Minibinder design against a histidine-containing phosphotransfer protein from Cannabis sativa

Target sequence: MVAFNHSQQLVYFYRSKQEQGILDSDFDLLETCRVEGNPLFLSEIIDFFIKDTDEKMEELTRFMSVETDDFNFSKIDQVAHNIKGCSASIGGCRVALACQEFHQACNHKSKEECLSIFRKVKQEYKILHDTLTQMRQMDKAKHGGGSSSSEN

Starting binder sequence: EEEEEEEEEEEEKKEKARRFRRIFESMKEVAEREGDPKLRRKYINLMRNFLEAFGDISEELREELEELLEELLEQ

Co-folded model of the target and the binder:
Amino acid sequence: MVAFNHSQQLVYFYRSKQEQGILDSDFDLLETCRVEGNPLFLSEIIDFFIKDTDEKMEELTRFMSVETDDFNFSKIDQVAHNIKGCSASIGGCRVALACQEFHQACNHKSKEECLSIFRKVKQEYKILHDTLTQMRQMDKAKHGGGSSSSEN
Amino acid sequence: EEEEEEEEEEEEKKEKARRFRRIFESMKEVAEREGDPKLRRKYINLMRNFLEAFGDISEELREELEELLEELLEQ
């Protein structure tokens, strides 16, 4: 077993997530924006993204909880479009694709389709959220000093 | 006491704005150096999406960063 330093651990981790299809190559674009003048770039962007997206997911949850006659397809489509754009920009391609499906469901005015798509979005966002949270922790450990695990 | 609480809240917004500006300028710095027009456009779209999602910190910051984005598009 080869011990990795913290920078190599982060790169190895997100490359693995790209191989699994959880992140796409647009994440490389984001990582190249890390400059020496802003070493917390990645962790701060993850913080902004998670806070914003958690709020939007809570909004969608509320929209999905109302009666059929009160279902606001226009707002759902708008919120889903925003989640799609932000997710795609950080390489969250599976969340973005799931959110894209909302547009047709909202055009069809189908509550059942929206509920089904929202379940998929929640599943994919859980995976992306866990992935980003782990990367944030690895990024902070790199700046917090040399914590090494004896597990290897 | 109420004035002190409002001052603390305003300072937190200013710090959040400074962090967001640094993030945005990091993206701009890289986009300015990129010679491939397809990749440059991807950086611009990244910046636009971030500004749309997180630019609500203040109206002045949003306008300022939108102007920076327009300058980048003219290059």
């Amino acid at each position: 077993m080869v011990a990795f330093n913290h920078s190599q651990q982060l790169v190895y981790f997100y490359r693995s997530k790209q191989e699994q299809g959880i992140l796409d190559s647009d994440f490389d674009l984001l990582e190249t924006c890390r400059v020496e003048g802003n070493p917390l770039f990645l962790s701060e962007i993850i913080d902004f993204f998670i806070k914003d997206t958690d709020e939007k997911m809570e909004e969608l949850t509320r929209f999905m909880s109302v009666e059929t006659d009160d279902f606001n397809f226009s707002k759902i489509d708008q919120v889903a479009h925003n989640i799609k754009g932000c997710s795609a920009s950080i390489g969250g391609c599976r969340v973005a694709l799931a959110c894209q499906e909302f547009h047709q469901a909202c055009n069809h005015k189908s509550k059942e389709e929206c509920l089904s798509i929202f379940r998929k979005v929640k599943q994919e966002y859980k995976i992306l959220h866990d992935t980003l949270t782990q990367m944030r922790q690895m990024d902070k450990a790199k700046h917090g000093g040399g914590s090494s695990s004896s597990e290897n | 006491e109420e004035e002190e609480e409002e001052e603390e809240e305003e300072e937190e917004k200013k710090e959040k704005a400074r962090r967001f500006r640094r993030i945005f300028e990091s993206m701009k710095e890289v986009a300015e150096r990129e010679g491939d027009p397809k990749l440059r456009r991807k950086y611009i779209n990244l910046m636009r999406n971030f500004l749309e999602a997180f630019g609500d910190i203040s109206e002045e910051l949003r306008e300022e960063l939108e102007e920076l984005l327009e300058e980048l598009l003219e290059q």

Every structure and outcome below is a prediction from a structural model, plausible but not verified by measurement.

Candidate 1. F54M, in the binder's second helix, is predicted to be harmful. In the starting design, F54 rests against target F48, F49 and D52. Methionine keeps F48 and D52 and reaches C86, but gives up F49. A flexible chain may be a poorer partner than a flat ring for this partly aromatic patch. The starting design remains the incumbent.

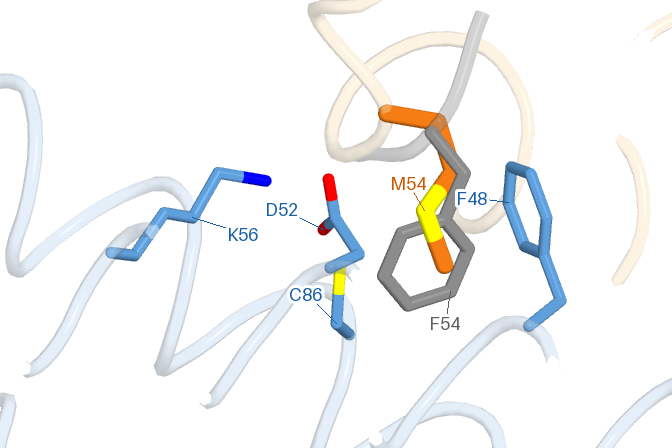
F54M near target F48, D52, K56 and C86, with the old binder laid onto the new pose, the old side chain in gray, the new one in orange and target residues in blue. In every panel, a dashed line is a polar contact in that particular model; the text follows the consensus of the predictions, so the two can differ.

Candidate 2. K42R, also in the second helix, is far superior by the score. Lysine only lies against target L29. Arginine keeps that contact, forms a salt bridge with target D26 and donates a hydrogen bond to the backbone of target S25. Its broad guanidinium group can serve several oxygen atoms at once, which probably accounts for the gain. Binder K16 also picks up a salt bridge with target D52. This design becomes the incumbent.

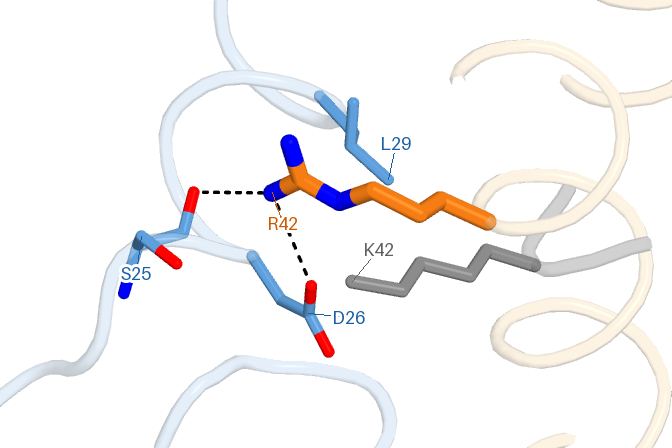
K42R with target S25, D26 and L29.

Candidate 3. I23L, in the first helix, is inferior by the score. Both isomers sit among target F41, E44, I45 and F48, so the local contacts do not explain the decline. Isoleucine branches closer to the backbone and may fit this largely hydrophobic surface more closely. Elsewhere, binder K16 loses its salt bridge with target D52. I23 stays.

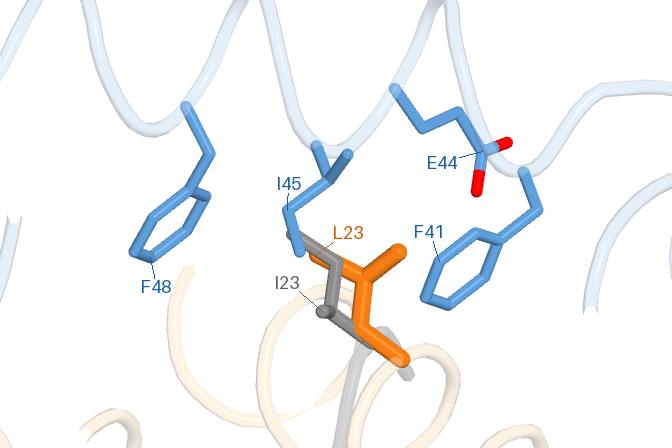
I23L with target F41, E44, I45 and F48.

Candidate 4. R33Y, in the first helix, is predicted to be very harmful. Arginine donates a hydrogen bond to the backbone of target E36, whereas tyrosine finds no lasting partner. Binder L46 also slips off target D26 and L30. The lost bond need not be the cause, since the mutation also puts a stiff, neutral ring in place of a flexible positive chain near an acidic residue. R33 is retained.

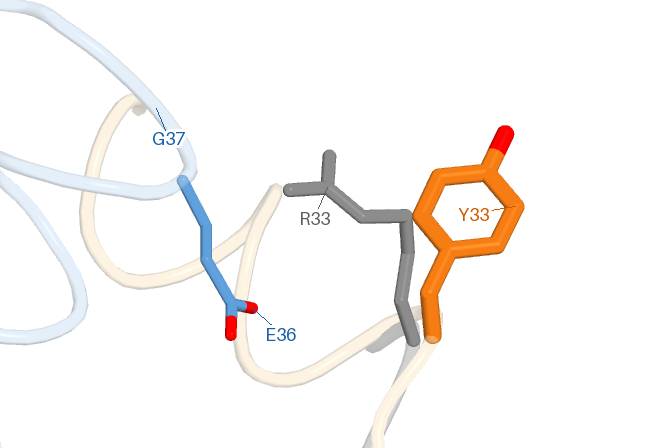
R33Y with target E36 and G37.

Candidate 5. F54Y comes out inferior by the score. The incumbent's F54 touches only target F48, and tyrosine extends this to D52 and C86. Meanwhile the binder loses the hydrogen bond from R33 to target E36, along with the contacts of L46 with target D26 and N49 with target A88. These shifts may outweigh the wider local footprint. The incumbent is unchanged.

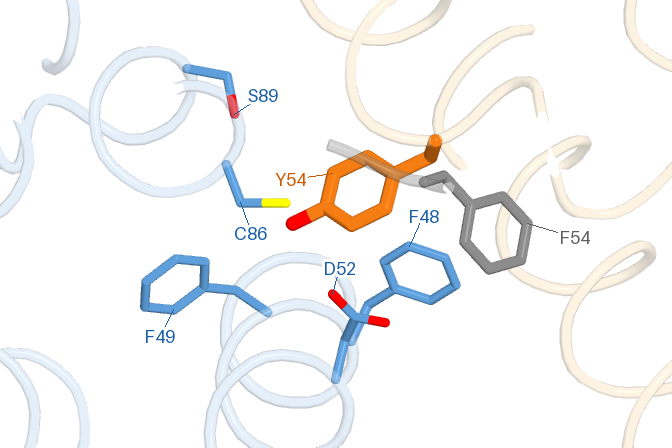
F54Y with target F48, F49, D52, C86 and S89.

Candidate 6. R42E, Y43V and N49I together are far inferior by the score. Binder positions 42 and 43 still touch target L29, but glutamate loses the arginine's bonds to target S25 and D26 and brings negative charge toward that aspartate. I49 keeps target S89 and drops A88. The charge reversal is a reasonable suspect, though the three effects cannot be separated. None is carried forward.

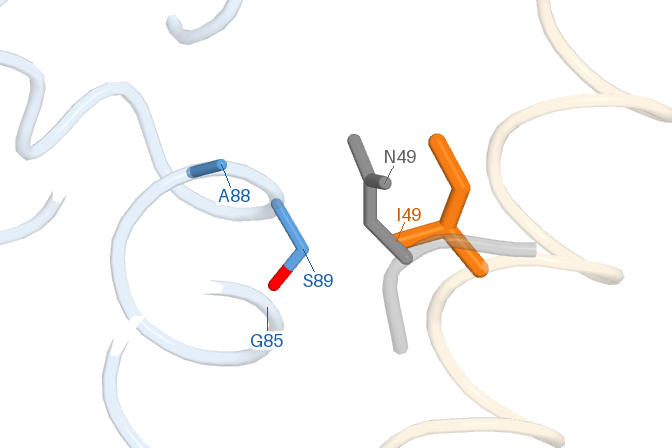
N49I with target G85, A88 and S89.

Candidate 7. S26T, in the binder's first helix, is predicted to be harmless, with no real benefit. Serine lies against target F41, and threonine keeps that contact while also reaching G37. There seems to be room for an extra methyl group, but little reward for it. The incumbent keeps its serine.

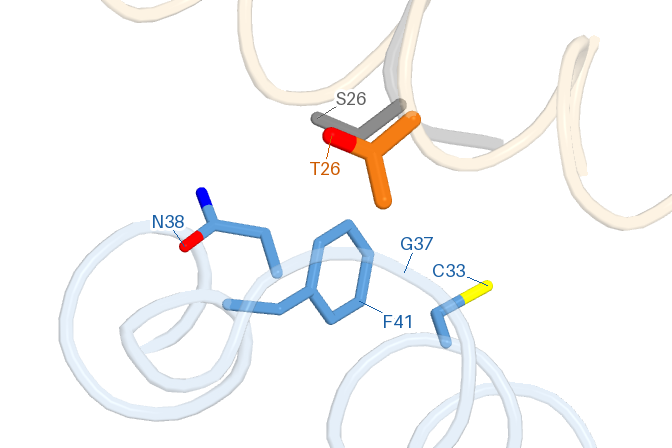
S26T with target C33, G37, N38 and F41.

Candidate 8. The combination of M27E, L39F and Y43H is predicted to be severely harmful. In the incumbent, M27 meets target F41, while L39 and Y43 flank target L29. The model cannot place the mutant reliably, so its contacts are unknown. A carboxylate would be costly to bury against F41, but either change beside L29 could also contribute. All three are dropped.

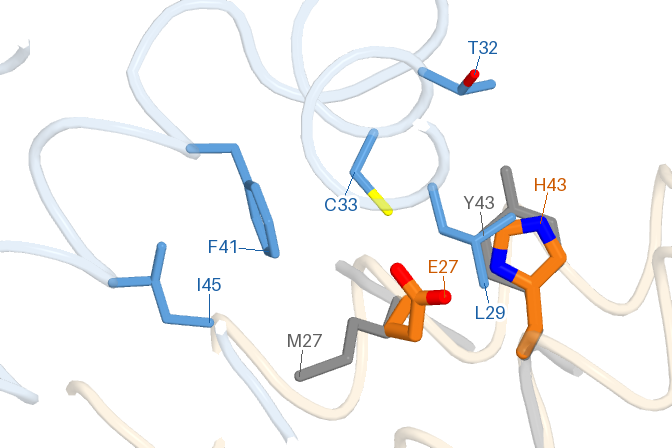
Y43H and M27E near target L29, T32, C33, F41 and I45, with the variant laid onto the earlier design's pose.

Candidate 9. By the score, I23F is far inferior. The ring has the same target neighbours as isoleucine: F41, E44, I45 and F48. Farther away, binder K16 loses its salt bridge with target D52, and R33 its hydrogen bond to target E36. Extra bulk may be shifting the first helix. Taken with I23L, this suggests that shape matters here as well as hydrophobicity. I23 stays.

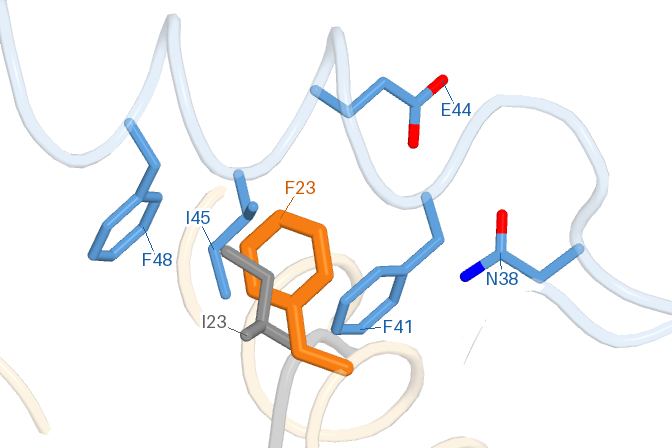
I23F with target N38, F41, E44, I45 and F48.

Candidate 10. N49M, in the second helix, is predicted to do considerable harm. Asparagine touches target A88 and S89, and methionine only S89. Binder R33 and R42 also lose their hydrogen bonds to the target backbone. The site may prefer a polar tip, which both methionine and the isoleucine of candidate 6 lack. The mutation is discarded.

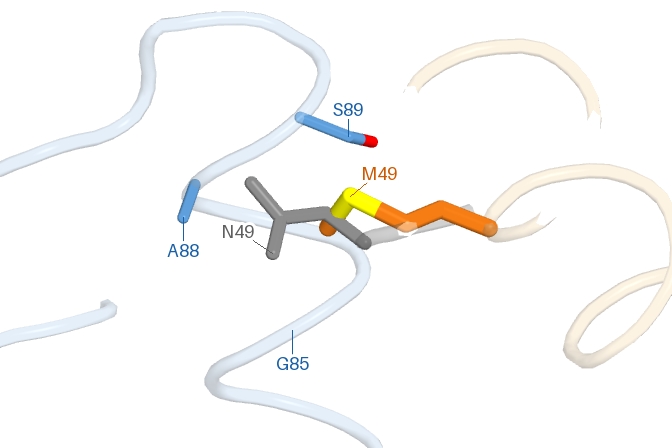
N49M with target G85, A88 and S89.

Candidate 11. Y43W is predicted to be harmful. Tyrosine leans on target L29, and the larger indole spreads to T32 and C33 as well. At the same time, binder R42 leaves target L29 and binder L46 leaves target L30. Tryptophan may win its new surface by crowding its neighbours on the second helix. The incumbent keeps Y43.

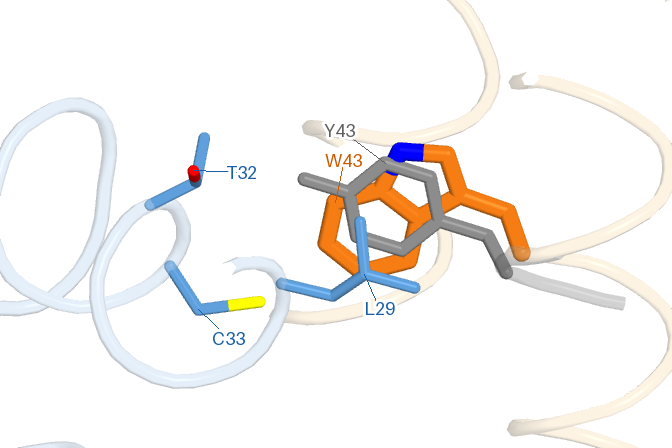
Y43W with target L29, T32 and C33.

Candidate 12. R42M is far inferior by the score. Methionine preserves the contact with target L29 but can form neither the salt bridge with D26 nor the hydrogen bond to the backbone of S25. Lysine, glutamate and methionine have now all touched L29 without making these bonds, which points to the arginine's polar head as the valuable part. R42 remains.

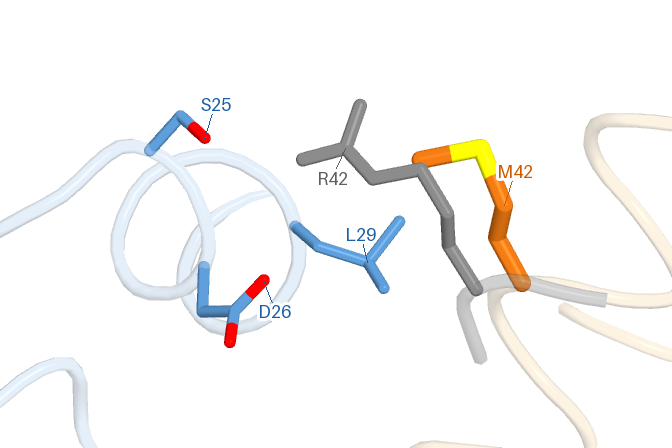
R42M with target S25, D26 and L29.

Candidate 13. K13R, N49K and F54Y together are predicted to be helpful. Binder position 13 has no persistent contact with the target before or after. Position 49 trades its contacts with target A88 and S89 for a salt bridge with target D26, and Y54 adds target D52 and C86 to F48. Since F54Y alone was unfavorable, the new salt bridge is an attractive explanation, but no candidate tests N49K or K13R alone. All three mutations pass into the new incumbent.

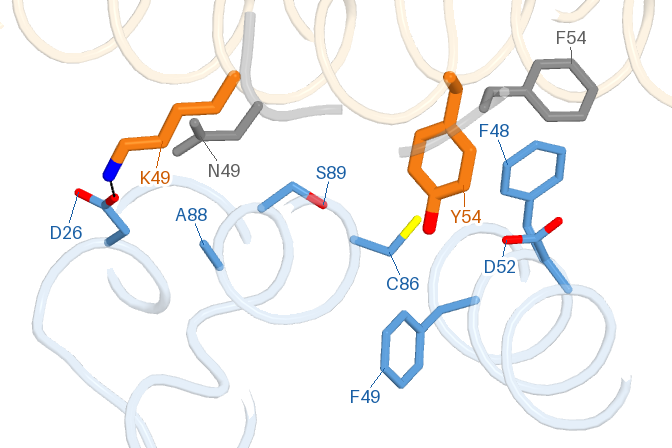
N49K and F54Y with target D26, F48, F49, D52, C86, A88 and S89.

Candidate 14. R33K leaves the score essentially level. Lysine loses the hydrogen bond to the backbone of target E36 and settles on no other partner. That bond therefore looks dispensable, at least in this incumbent. What lysine shares with arginine, and tyrosine lacks, is a flexible, positively charged chain, which may suit the acidic surroundings. The incumbent keeps R33.

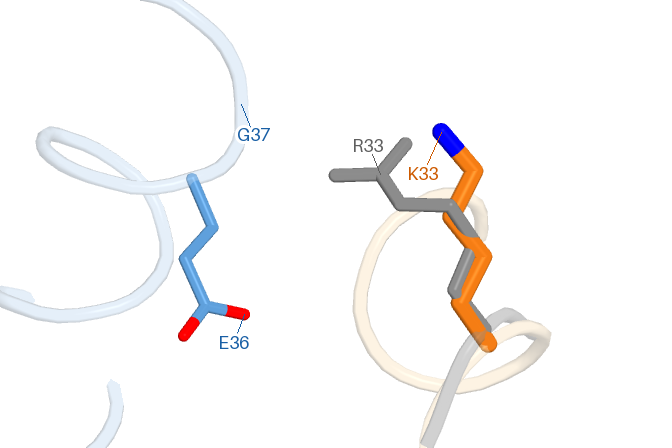
R33K with target E36 and G37.

Candidate 15. I23N, Y43F and F50P make a design that is far inferior by the score. In the incumbent, I23 nestles against target F41, I45 and F48, Y43 against L29, and F50 against I45 and S89. The mutant has no dependable modelled position on the target. Asparagine brings a polar amide to a hydrophobic patch, and proline both removes a ring and tends to break helices. Either could be responsible, and the effect of removing the Y43 hydroxyl is unknown. None is kept.

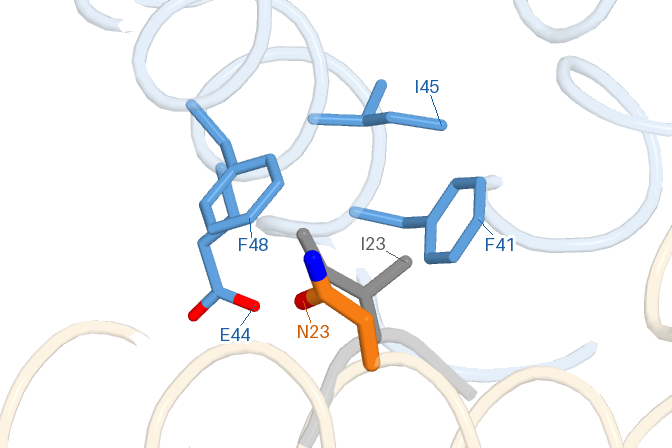
I23N near target F41, E44, I45 and F48, with the variant laid onto the earlier design's pose.

Candidate 16. F20M, in the first helix, is superior by the score. Both side chains lie against target F48, and the only contact to change is that binder Y54 lets go of target D52, which does not explain the gain. Possibly methionine adapts more easily to a ring that binder K16, R19, I23 and Y54 also surround. This design becomes the incumbent.

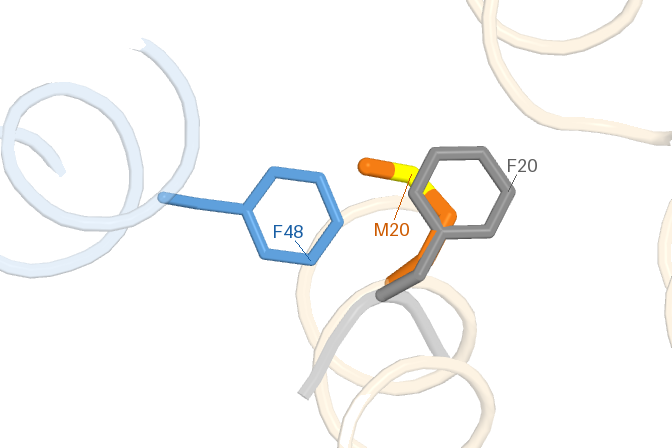
F20M with target F48.

Candidate 17. Y54L is predicted to be strongly harmful. Tyrosine spans target F48 and C86, while leucine touches only F48. Binder I23 also loses target F48, and L46 loses target L30, although R42 regains a salt bridge with target D26. As with F54M, removing the ring is unfavorable, which suggests that an aromatic side chain fits this site best. Y54 stays.

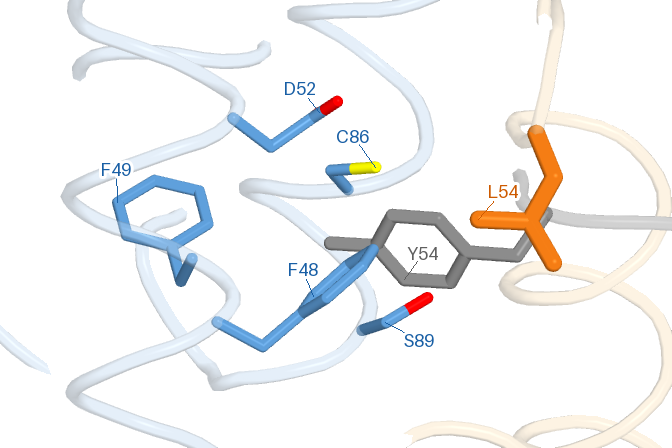
Y54L with target F48, F49, D52, C86 and S89.

The best design overall is candidate 16, carrying K13R, F20M, K42R, N49K and F54Y. It is far superior to the starting design by the score, and its interface is modelled with confidence.

Final binder sequence: EEEEEEEEEEEERKEKARRMRRIFESMKEVAEREGDPKLRRRYINLMRKFLEAYGDISEELREELEELLEELLEQ

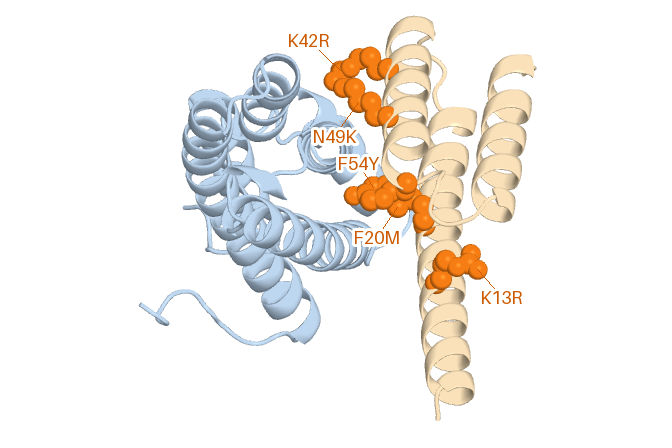
The whole final complex, with the target in pale blue, the binder in pale orange and side chains that differ from the start as orange spheres.

The predictions favor a closely fitted hydrophobic core with positive charges around it. On the binder's first helix, I23 covers target F41, I45 and F48, and is preferred to leucine or phenylalanine. Methionine is favored over phenylalanine at position 20, against target F48, while M27 and V30 cover target C33. On the second helix, Y43 and L46 meet target L29, L46 and F50 meet target L30, and F50 also reaches target I45. Position 54 appears to need an aromatic ring beside target F48, though tyrosine is not shown to be better than phenylalanine.

Among the polar positions, arginine at binder position 42 has the clearest support. In the final model it bonds to the backbone of target S25, while K49, accepted only as part of a group, supplies the salt bridge with target D26. Binder K16 and R22 pair with target D52 and E44. Position 33 tolerates arginine or lysine, and position 26 serine or threonine.

The predictions argue against larger rings at binder positions 23 and 43, tyrosine at 33, methionine at 42 or 49, and methionine or leucine at 54. Negative charge near target D26, polar groups in the core and proline within a helix are also best avoided, though these appear only in combined mutations. Touching more target residues is not enough to improve a design, and can come at the expense of contacts elsewhere.